# Designing an antibody against a phage head closure protein

The target is a phage head closure protein from Bacteroidales.

Target sequence: MRAGQLNEHIVFQELITTISETGAQRREYQDVLSIKAKRKKITTAIGDGEEAKEAFIGNTVIFQCRKYPEINEDMRIRWQGRTYGITLLDYQREDNTYIITCSKINK

Starting antibody Fv, numbered sequentially along each chain: VH: QVQLVQSGAEVKKPGASVKVSCKASGYTFTRSTMHWVRQAPGQGLEWMGETFPGTGSTTYNEKFKGKATMTRDTSTSTAYMELSSLRSEDTAVYYCTITLPFTTELKYWGQGTLVTVSS VL: DIVMTQTPLSLSVTPGQPASISCRSSQSLLNEFDENELEWYLQKPGQSPKLLIYKVSDRESGVPDRFSGSGSGTDFTLKISRVEAEDVGVYYCFQNSYPTKTFGQGTKLEIK

Every structure here is predicted, and every effect on binding is a computer model's judgment of the interface rather than a measurement.

## VH R31K + VH T59R + VH T103V

We begin with VH R31K + T59R + T103V, and predicted binding is much weaker. In the starting design, VH Arg31 forms a salt bridge with target Glu14, VH Thr103 grazes target Tyr68, and VH Thr59 has no consistent partner. The variant cannot be placed reliably on the target, so we have no new contacts to inspect and cannot single out a mutation. The starting sequence remains our working design.

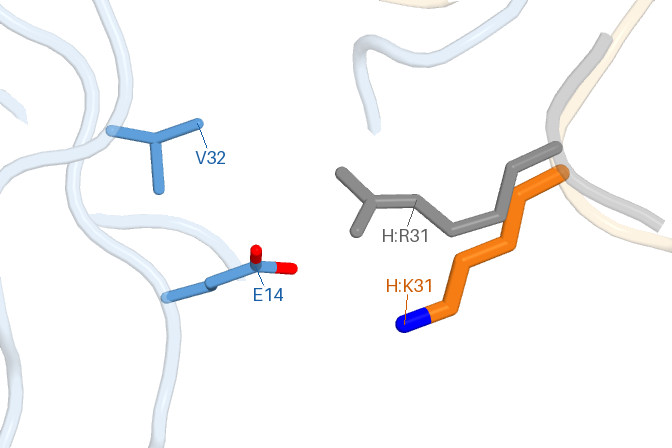
VH R31K near target Glu14 and Val32, with the variant laid onto the earlier pose; the old side chain is gray, the new one orange and the target's residues blue. In every panel, a dashed line is a polar contact in that particular model; some don't hold up in repeat predictions, and the text doesn't count them.

## VL P99S

With VL P99S, the modelled interaction gets stronger. The proline in CDR-L3 rests against target Arg93 and Asn96, whereas the serine only brushes those residues and target Tyr91. VL Phe33 also loses a backbone hydrogen bond to target Lys36. These contacts don't explain the gain, though removing proline's ring may let the loop settle more comfortably. We carry Ser99 forward.

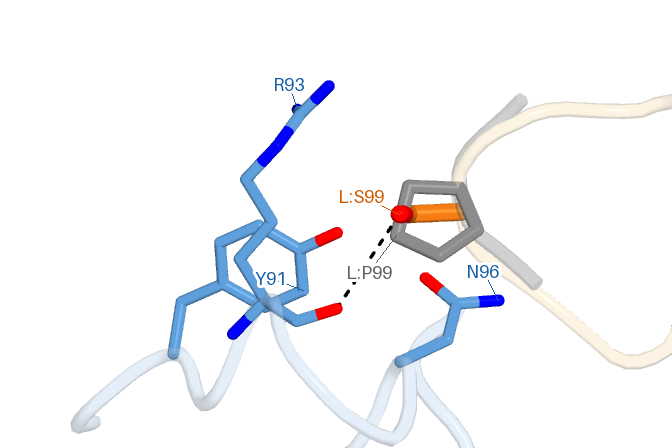
VL P99S beside target Tyr91, Arg93 and Asn96.

## VH G54K + VH P101L

The pair VH G54K + P101L outperforms the working design in silico. Gly54 in CDR-H2 has no regular contact, but lysine brings a long, positive side chain that forms a salt bridge with target Glu14. In CDR-H3, Leu101 lies against target Glu70, as the proline does.

Look around them, too. VH Thr33 now meets target Pro69 and hydrogen bonds to Glu70, and VH Glu50 pairs with target Lys67, while VH Phe102 gives up its backbone bond to target Glu70 and its contact with Met75. The added charge pairs are a plausible source of the gain, but we can't divide the credit between the mutations. Both join the working design.

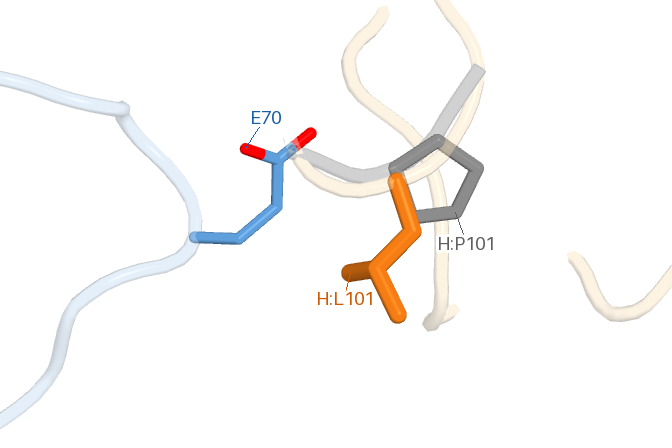
VH P101L next to target Glu70.

## VH E50D + VL N96D + VL S97V

Next comes VH E50D + VL N96D + VL S97V, which is computed to be highly unfavorable. The shorter VH Asp50 loses the salt bridge to target Lys67 and most of its contact with Pro69. In CDR-L3, Asp96 turns a hydrogen bond with target Arg66 into a salt bridge, and Val97 gains a backbone hydrogen bond to target Asn96. Meanwhile, the framework residues VH Tyr60 and Glu62 let go of target Arg93. The losses may outweigh the gains, and we keep none of these mutations.

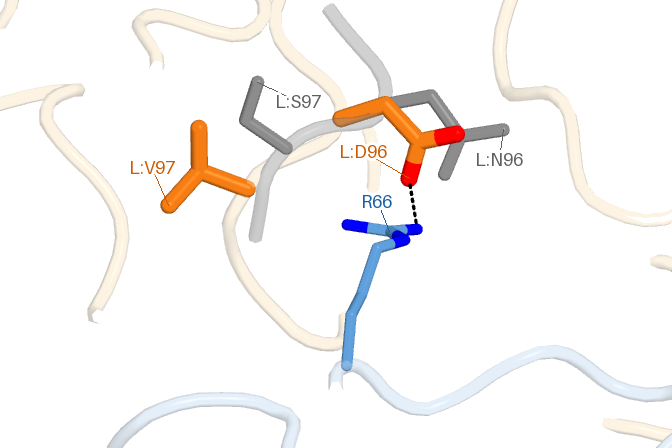
VL N96D and VL S97V near target Arg66.

## VH L106F

VH L106F is expected to be a weaker binder. Neither leucine nor phenylalanine at this CDR-H3 position makes lasting contact with the target, so the effect is probably indirect. VH Leu101 picks up target Val32 and VH Phe102 picks up target Phe12 and Ile71, but VH Tyr60 and Glu62 again lose target Arg93. Perhaps the bulkier ring shifts how the antibody sits. Leucine stays.

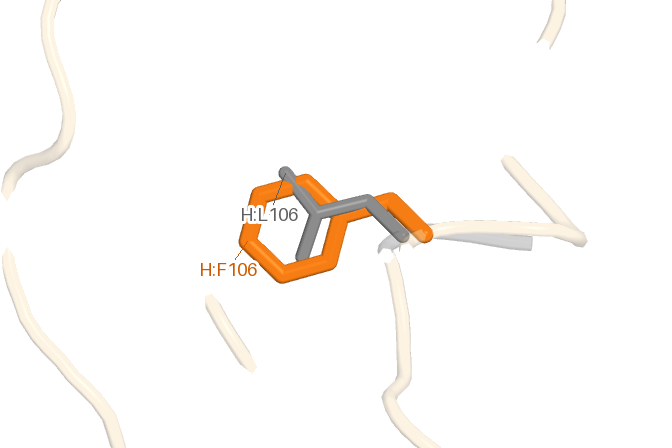
VH L106F, with the old binder laid onto the new pose and no target residue close enough to draw.

## VH T55L + VH S57T + VL N96D

Combine VH T55L + VH S57T + VL N96D, and the modelled interaction gets weaker. Little changes in CDR-H2: Leu55 takes over threonine's contact with target Asn72, and position 57 still has no stable partner. VL Asp96 forms its salt bridge with target Arg66, but the VH framework loses target Arg93, and VL Glu32 comes close to target Asp95, where like charges should repel. The working design is unchanged.

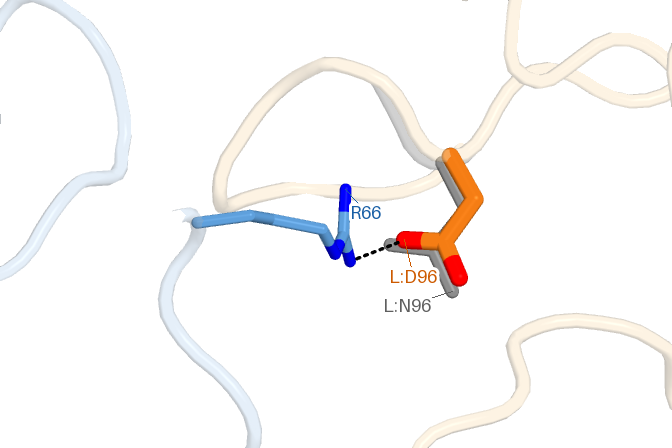
VL N96D alongside target Arg66.

## VL N96D

On its own, VL N96D underperforms badly in silico. Locally, the chemistry looks attractive: the backbone hydrogen bond to target Arg66 survives, and the neutral amide becomes a carboxylate that pairs with the arginine. VH Leu101 and Phe102 even gain hydrophobic contacts. Yet VH Tyr60 loses its backbone bond to target Arg93, and VH Glu62 loses its salt bridge there. A likely reading is that the new charge pair favors a poorer overall fit, so a salt bridge has to be judged with the whole interface in view. We keep asparagine.

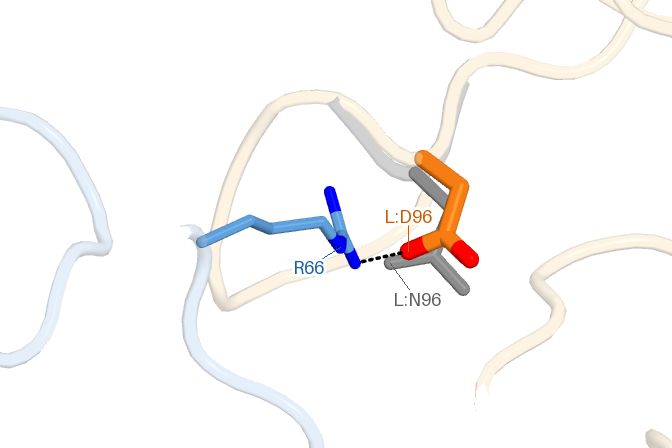
The single mutation VL N96D at target Arg66.

## VH E50D + VH E105Q + VL S97V

For VH E50D + VH E105Q + VL S97V, predicted binding is stronger. VH Asp50 again gives up target Lys67, and VH position 105 has no steady partner as either glutamate or glutamine. VL Val97 replaces serine's faint contacts with a backbone hydrogen bond to target Asn96.

CDR-L1 also rearranges. VL Glu32 trades its salt bridge with target Lys38 for one with Arg66, VL Glu37 pairs with the same arginine, and VL Phe33 moves from target Ala37 and Gln64 toward Ile35. This acidic cradle around Arg66 may account for the gain, though no mutation is isolated. The result also suggests that VL N96D was the liability when it accompanied VH E50D and VL S97V. All three new mutations enter the working design.

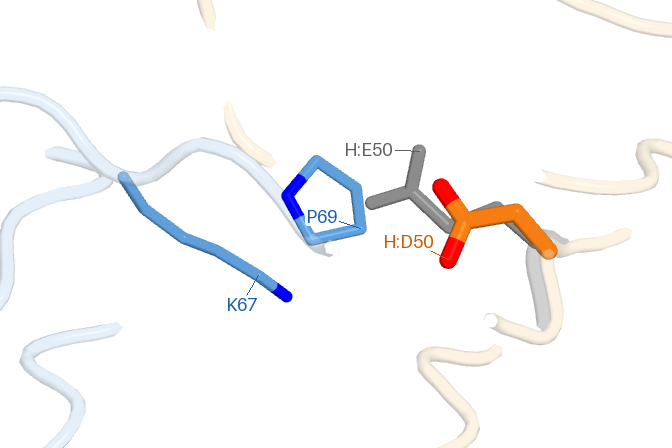
VH E50D near target Lys67 and Pro69.

## VH T99F

VH T99F is computed to be strongly unfavorable. The threonine in CDR-H3 only skims target Glu70, and with phenylalanine the model finds no dependable arrangement of the complex. A large ring may crowd this spot or distort the loop; a light contact need not mean spare room. We retain threonine.

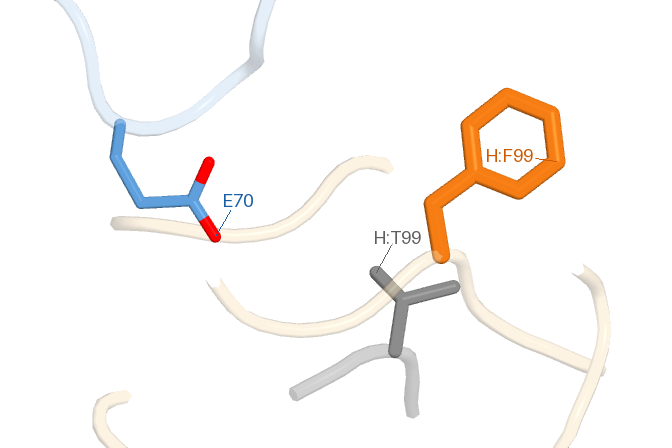
VH T99F beside target Glu70.

## VH F102I + VL Y98R + VL S99K

With VH F102I + VL Y98R + VL S99K, the modelled interaction gets far weaker. In the working design, VH Phe102 nestles among target Val32, Leu33, Tyr68 and Glu70. VL Tyr98 grazes target Asn96, while VL Ser99 touches that residue and hydrogen bonds to the backbone of target Arg93. The variant has no trustworthy pose. Losing the ring could hurt, as could adding positive charges near a target arginine, and we discard the set.

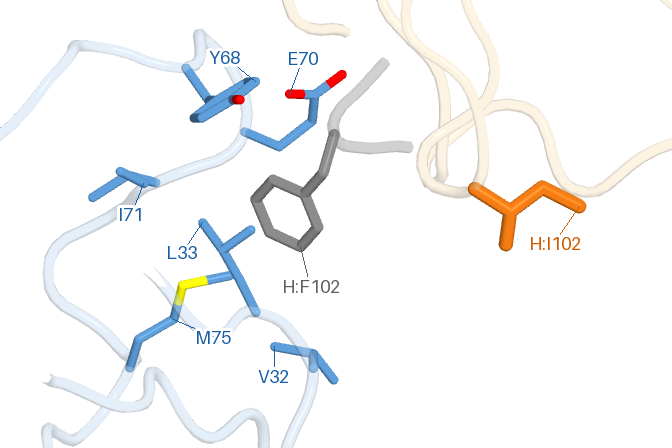
VH F102I, with the variant laid onto the earlier pose among target Val32, Leu33, Tyr68, Glu70, Ile71 and Met75.

## VL N96D + VL V97S + VL S99G

The CDR-L3 variant VL N96D + V97S + S99G is expected to be a much weaker binder. Asp96 pairs with target Arg66, but VL Glu32 and Glu37 both lose their salt bridges to it, and Glu32 approaches target Asp95. VL Ser97 lacks valine's backbone bond to target Asn96, and VL Gly99 loses the hydrogen bond to target Arg93. The aspartate may compete with CDR-L1 for Arg66, although the other losses could matter too. Nothing is carried forward.

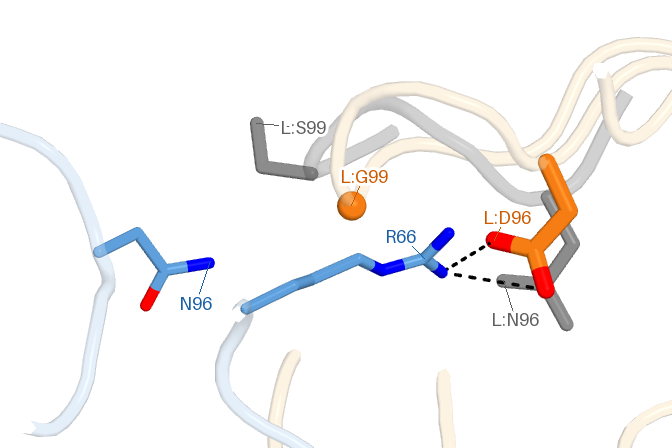
VL S99G and VL N96D near target Arg66 and Asn96, with the old binder laid onto the new pose.

## VH R31K

Taken alone, VH R31K makes predicted binding weaker. Arginine in CDR-H1 forms a salt bridge with target Glu14, while lysine makes only glancing contact with target Glu14 and Glu70. The charge is the same, so arginine's longer reach and broad guanidinium group probably make the difference. Arg31 stays.

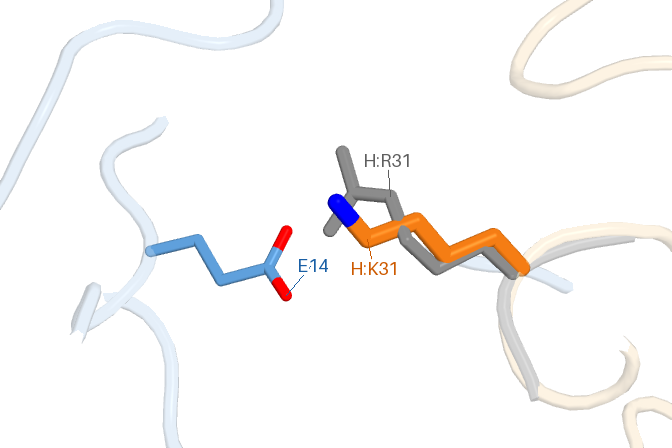
VH R31K and target Glu14.

## VH L100V

VH L100V underperforms the working design in silico. Both side chains are only marginally in contact with target Glu70, so the local picture explains little. Farther away, VL Glu37 loses its salt bridge to target Arg66, VL Phe33 slides from target Ile35 to Ala37, and VL Ser99 eases off target Asn96. Leucine may help support the loops in their favored arrangement, and we keep it.

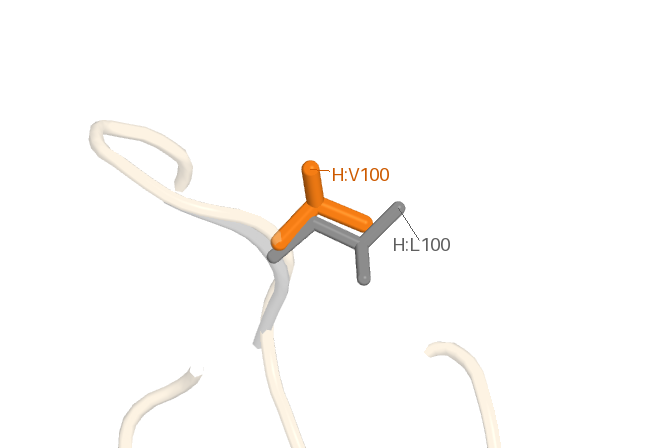
VH L100V, with the old binder laid onto the new pose and no target residue near enough to show.

## VH T55V + VL F33Y

Predicted binding is far weaker for VH T55V + VL F33Y. VH Val55 preserves threonine's contact with target Asn72. VL Tyr33 lies against target Ile35 and Lys36, just as phenylalanine does, and adds a hydrogen bond to the Lys36 backbone. The visible cost is the salt bridge from VL Glu32 to target Arg66. That may contribute, but the contacts hardly explain so large a drop. Neither mutation is kept.

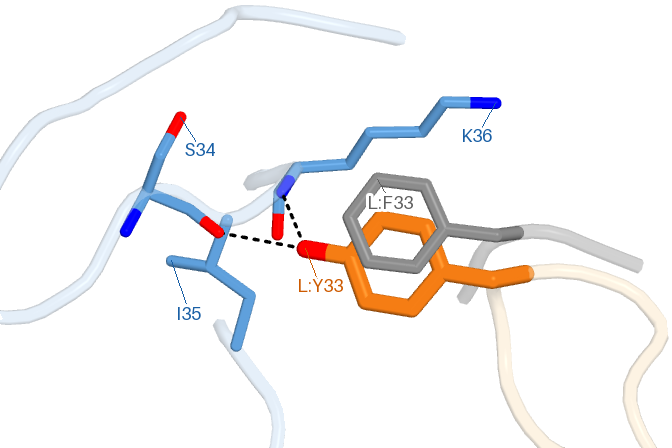
VL F33Y against target Ser34, Ile35 and Lys36.

## VH F102L

The single mutation VH F102L is computed to be very unfavorable. Phenylalanine's contacts with target Val32, Leu33, Tyr68 and Glu70 give way to a complex the model cannot place with confidence. Leucine is hydrophobic too, so this patch seems to need the size and flat face of the ring. Phe102 remains.

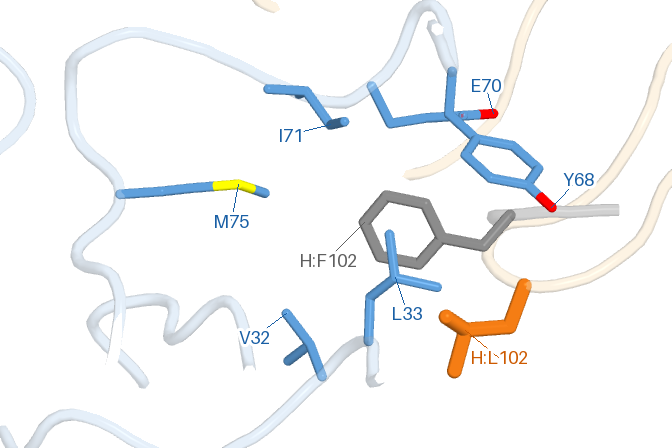
VH F102L, with the variant laid onto the earlier pose by target Val32, Leu33, Tyr68, Glu70, Ile71 and Met75.

## VH D50F + VL N31E + VL T100E

In silico, VH D50F + VL N31E + VL T100E underperforms by a wide margin. Before the change, VH Asp50 brushes target Pro69, VL Asn31 brushes target Ala3 and Arg66, and VL Thr100 hydrogen bonds to target Arg93. Glutamates near arginines sound promising, yet no reliable pose emerges. The bulky ring or the extra charge could be responsible, and the working design stands.

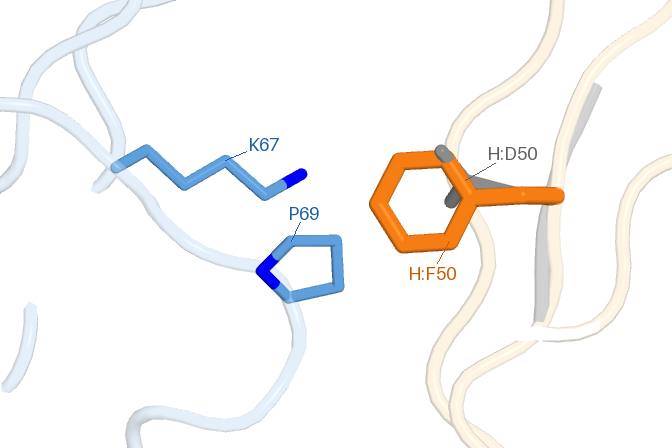
VH D50F near target Lys67 and Pro69, with the variant laid onto the earlier pose.

## VH F102N + VL V97T + VL S99F

When we introduce VH F102N + VL V97T + VL S99F, the modelled interaction gets much weaker. The variant's placement is too uncertain to tell whether VL positions 97 and 99 keep their hydrogen bonds to target Asn96 and Arg93. Small, polar asparagine seems a poor substitute for the VH Phe102 ring, in keeping with the leucine result, but the VL mutations may also contribute. We set all three aside.

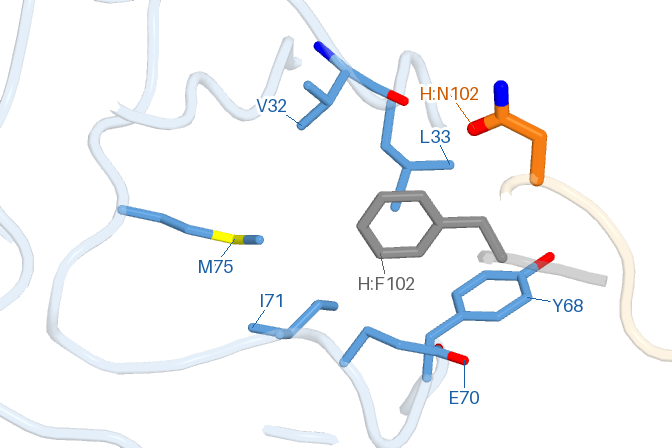
VH F102N, with the variant laid onto the earlier pose beside target Val32, Leu33, Tyr68, Glu70, Ile71 and Met75.

## VH R31K + VH D50F + VH L101D

VH R31K + D50F + L101D is expected to be a far weaker binder, and it has no convincing pose. Lys31 has already proved a poorer partner for target Glu14 in the model. Phe50 adds bulk near target Pro69, and Asp101 puts a negative charge where leucine leans on target Glu70, which could be repulsive. We can't separate these effects, and none of the mutations is adopted.

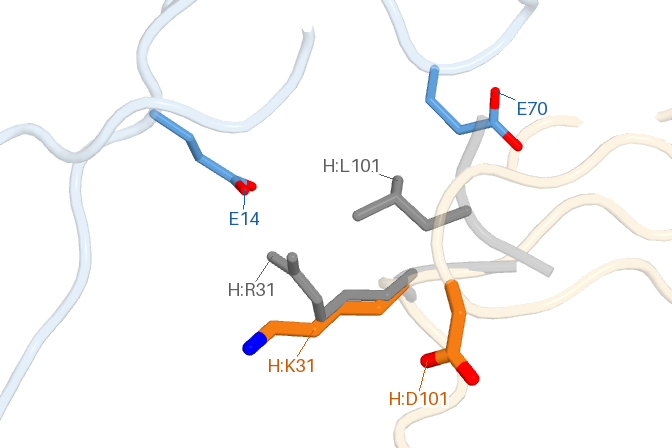
VH R31K and VH L101D near target Glu14 and Glu70, with the variant laid onto the earlier pose.

## What this target wants from a binder

The best design carries VH E50D + G54K + P101L + E105Q and VL S97V + P99S. Its predicted binding is much stronger than that of the starting design, and its interface is modelled with confidence.

Final sequence: VH: QVQLVQSGAEVKKPGASVKVSCKASGYTFTRSTMHWVRQAPGQGLEWMGDTFPKTGSTTYNEKFKGKATMTRDTSTSTAYMELSSLRSEDTAVYYCTITLLFTTQLKYWGQGTLVTVSS VL: DIVMTQTPLSLSVTPGQPASISCRSSQSLLNEFDENELEWYLQKPGQSPKLLIYKVSDRESGVPDRFSGSGSGTDFTLKISRVEAEDVGVYYCFQNVYSTKTFGQGTKLEIK

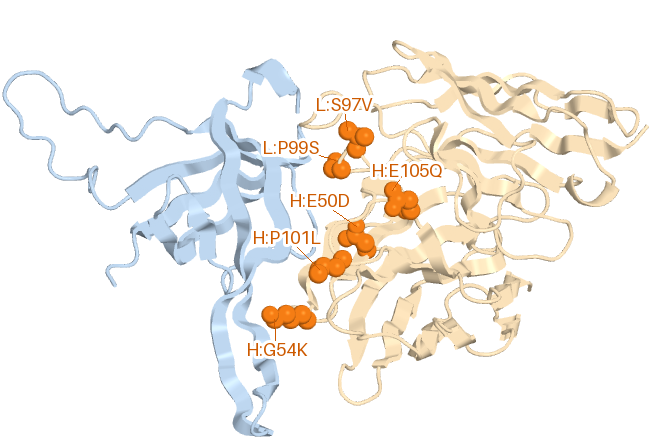
The whole final complex, with the target pale blue, the binder pale orange and the side chains that differ from the start as orange spheres.

On the VH side, the predictions favor an aromatic ring at position 102, set against target Val32, Leu33, Tyr68 and Glu70. They favor positive charge facing target Glu14, specifically arginine at VH 31, joined here by VH Lys54. VH Thr33, Phe52 and Leu101 cover target Pro69 and Glu70 with uncharged side chains.

The predictions also favor holding both target Arg66 and Arg93. Arg66 takes salt bridges from VL Glu32 and Glu37 and a backbone hydrogen bond from a neutral VL Asn96. Arg93 takes a salt bridge from VH Glu62 and hydrogen bonds from the VH Tyr60 backbone and the small, polar VL Ser99 and Thr100. Nearby, VL Phe33 covers target Ile35 and Lys36, and the VL Val97 backbone bonds to target Asn96.

They argue against replacing VH Phe102 or Arg31, placing aspartate at VL 96, adding bulk at VH 99 or 106, and shortening VH Leu100. Above all, they argue against accepting an attractive new contact that costs the antibody its hold elsewhere on the target.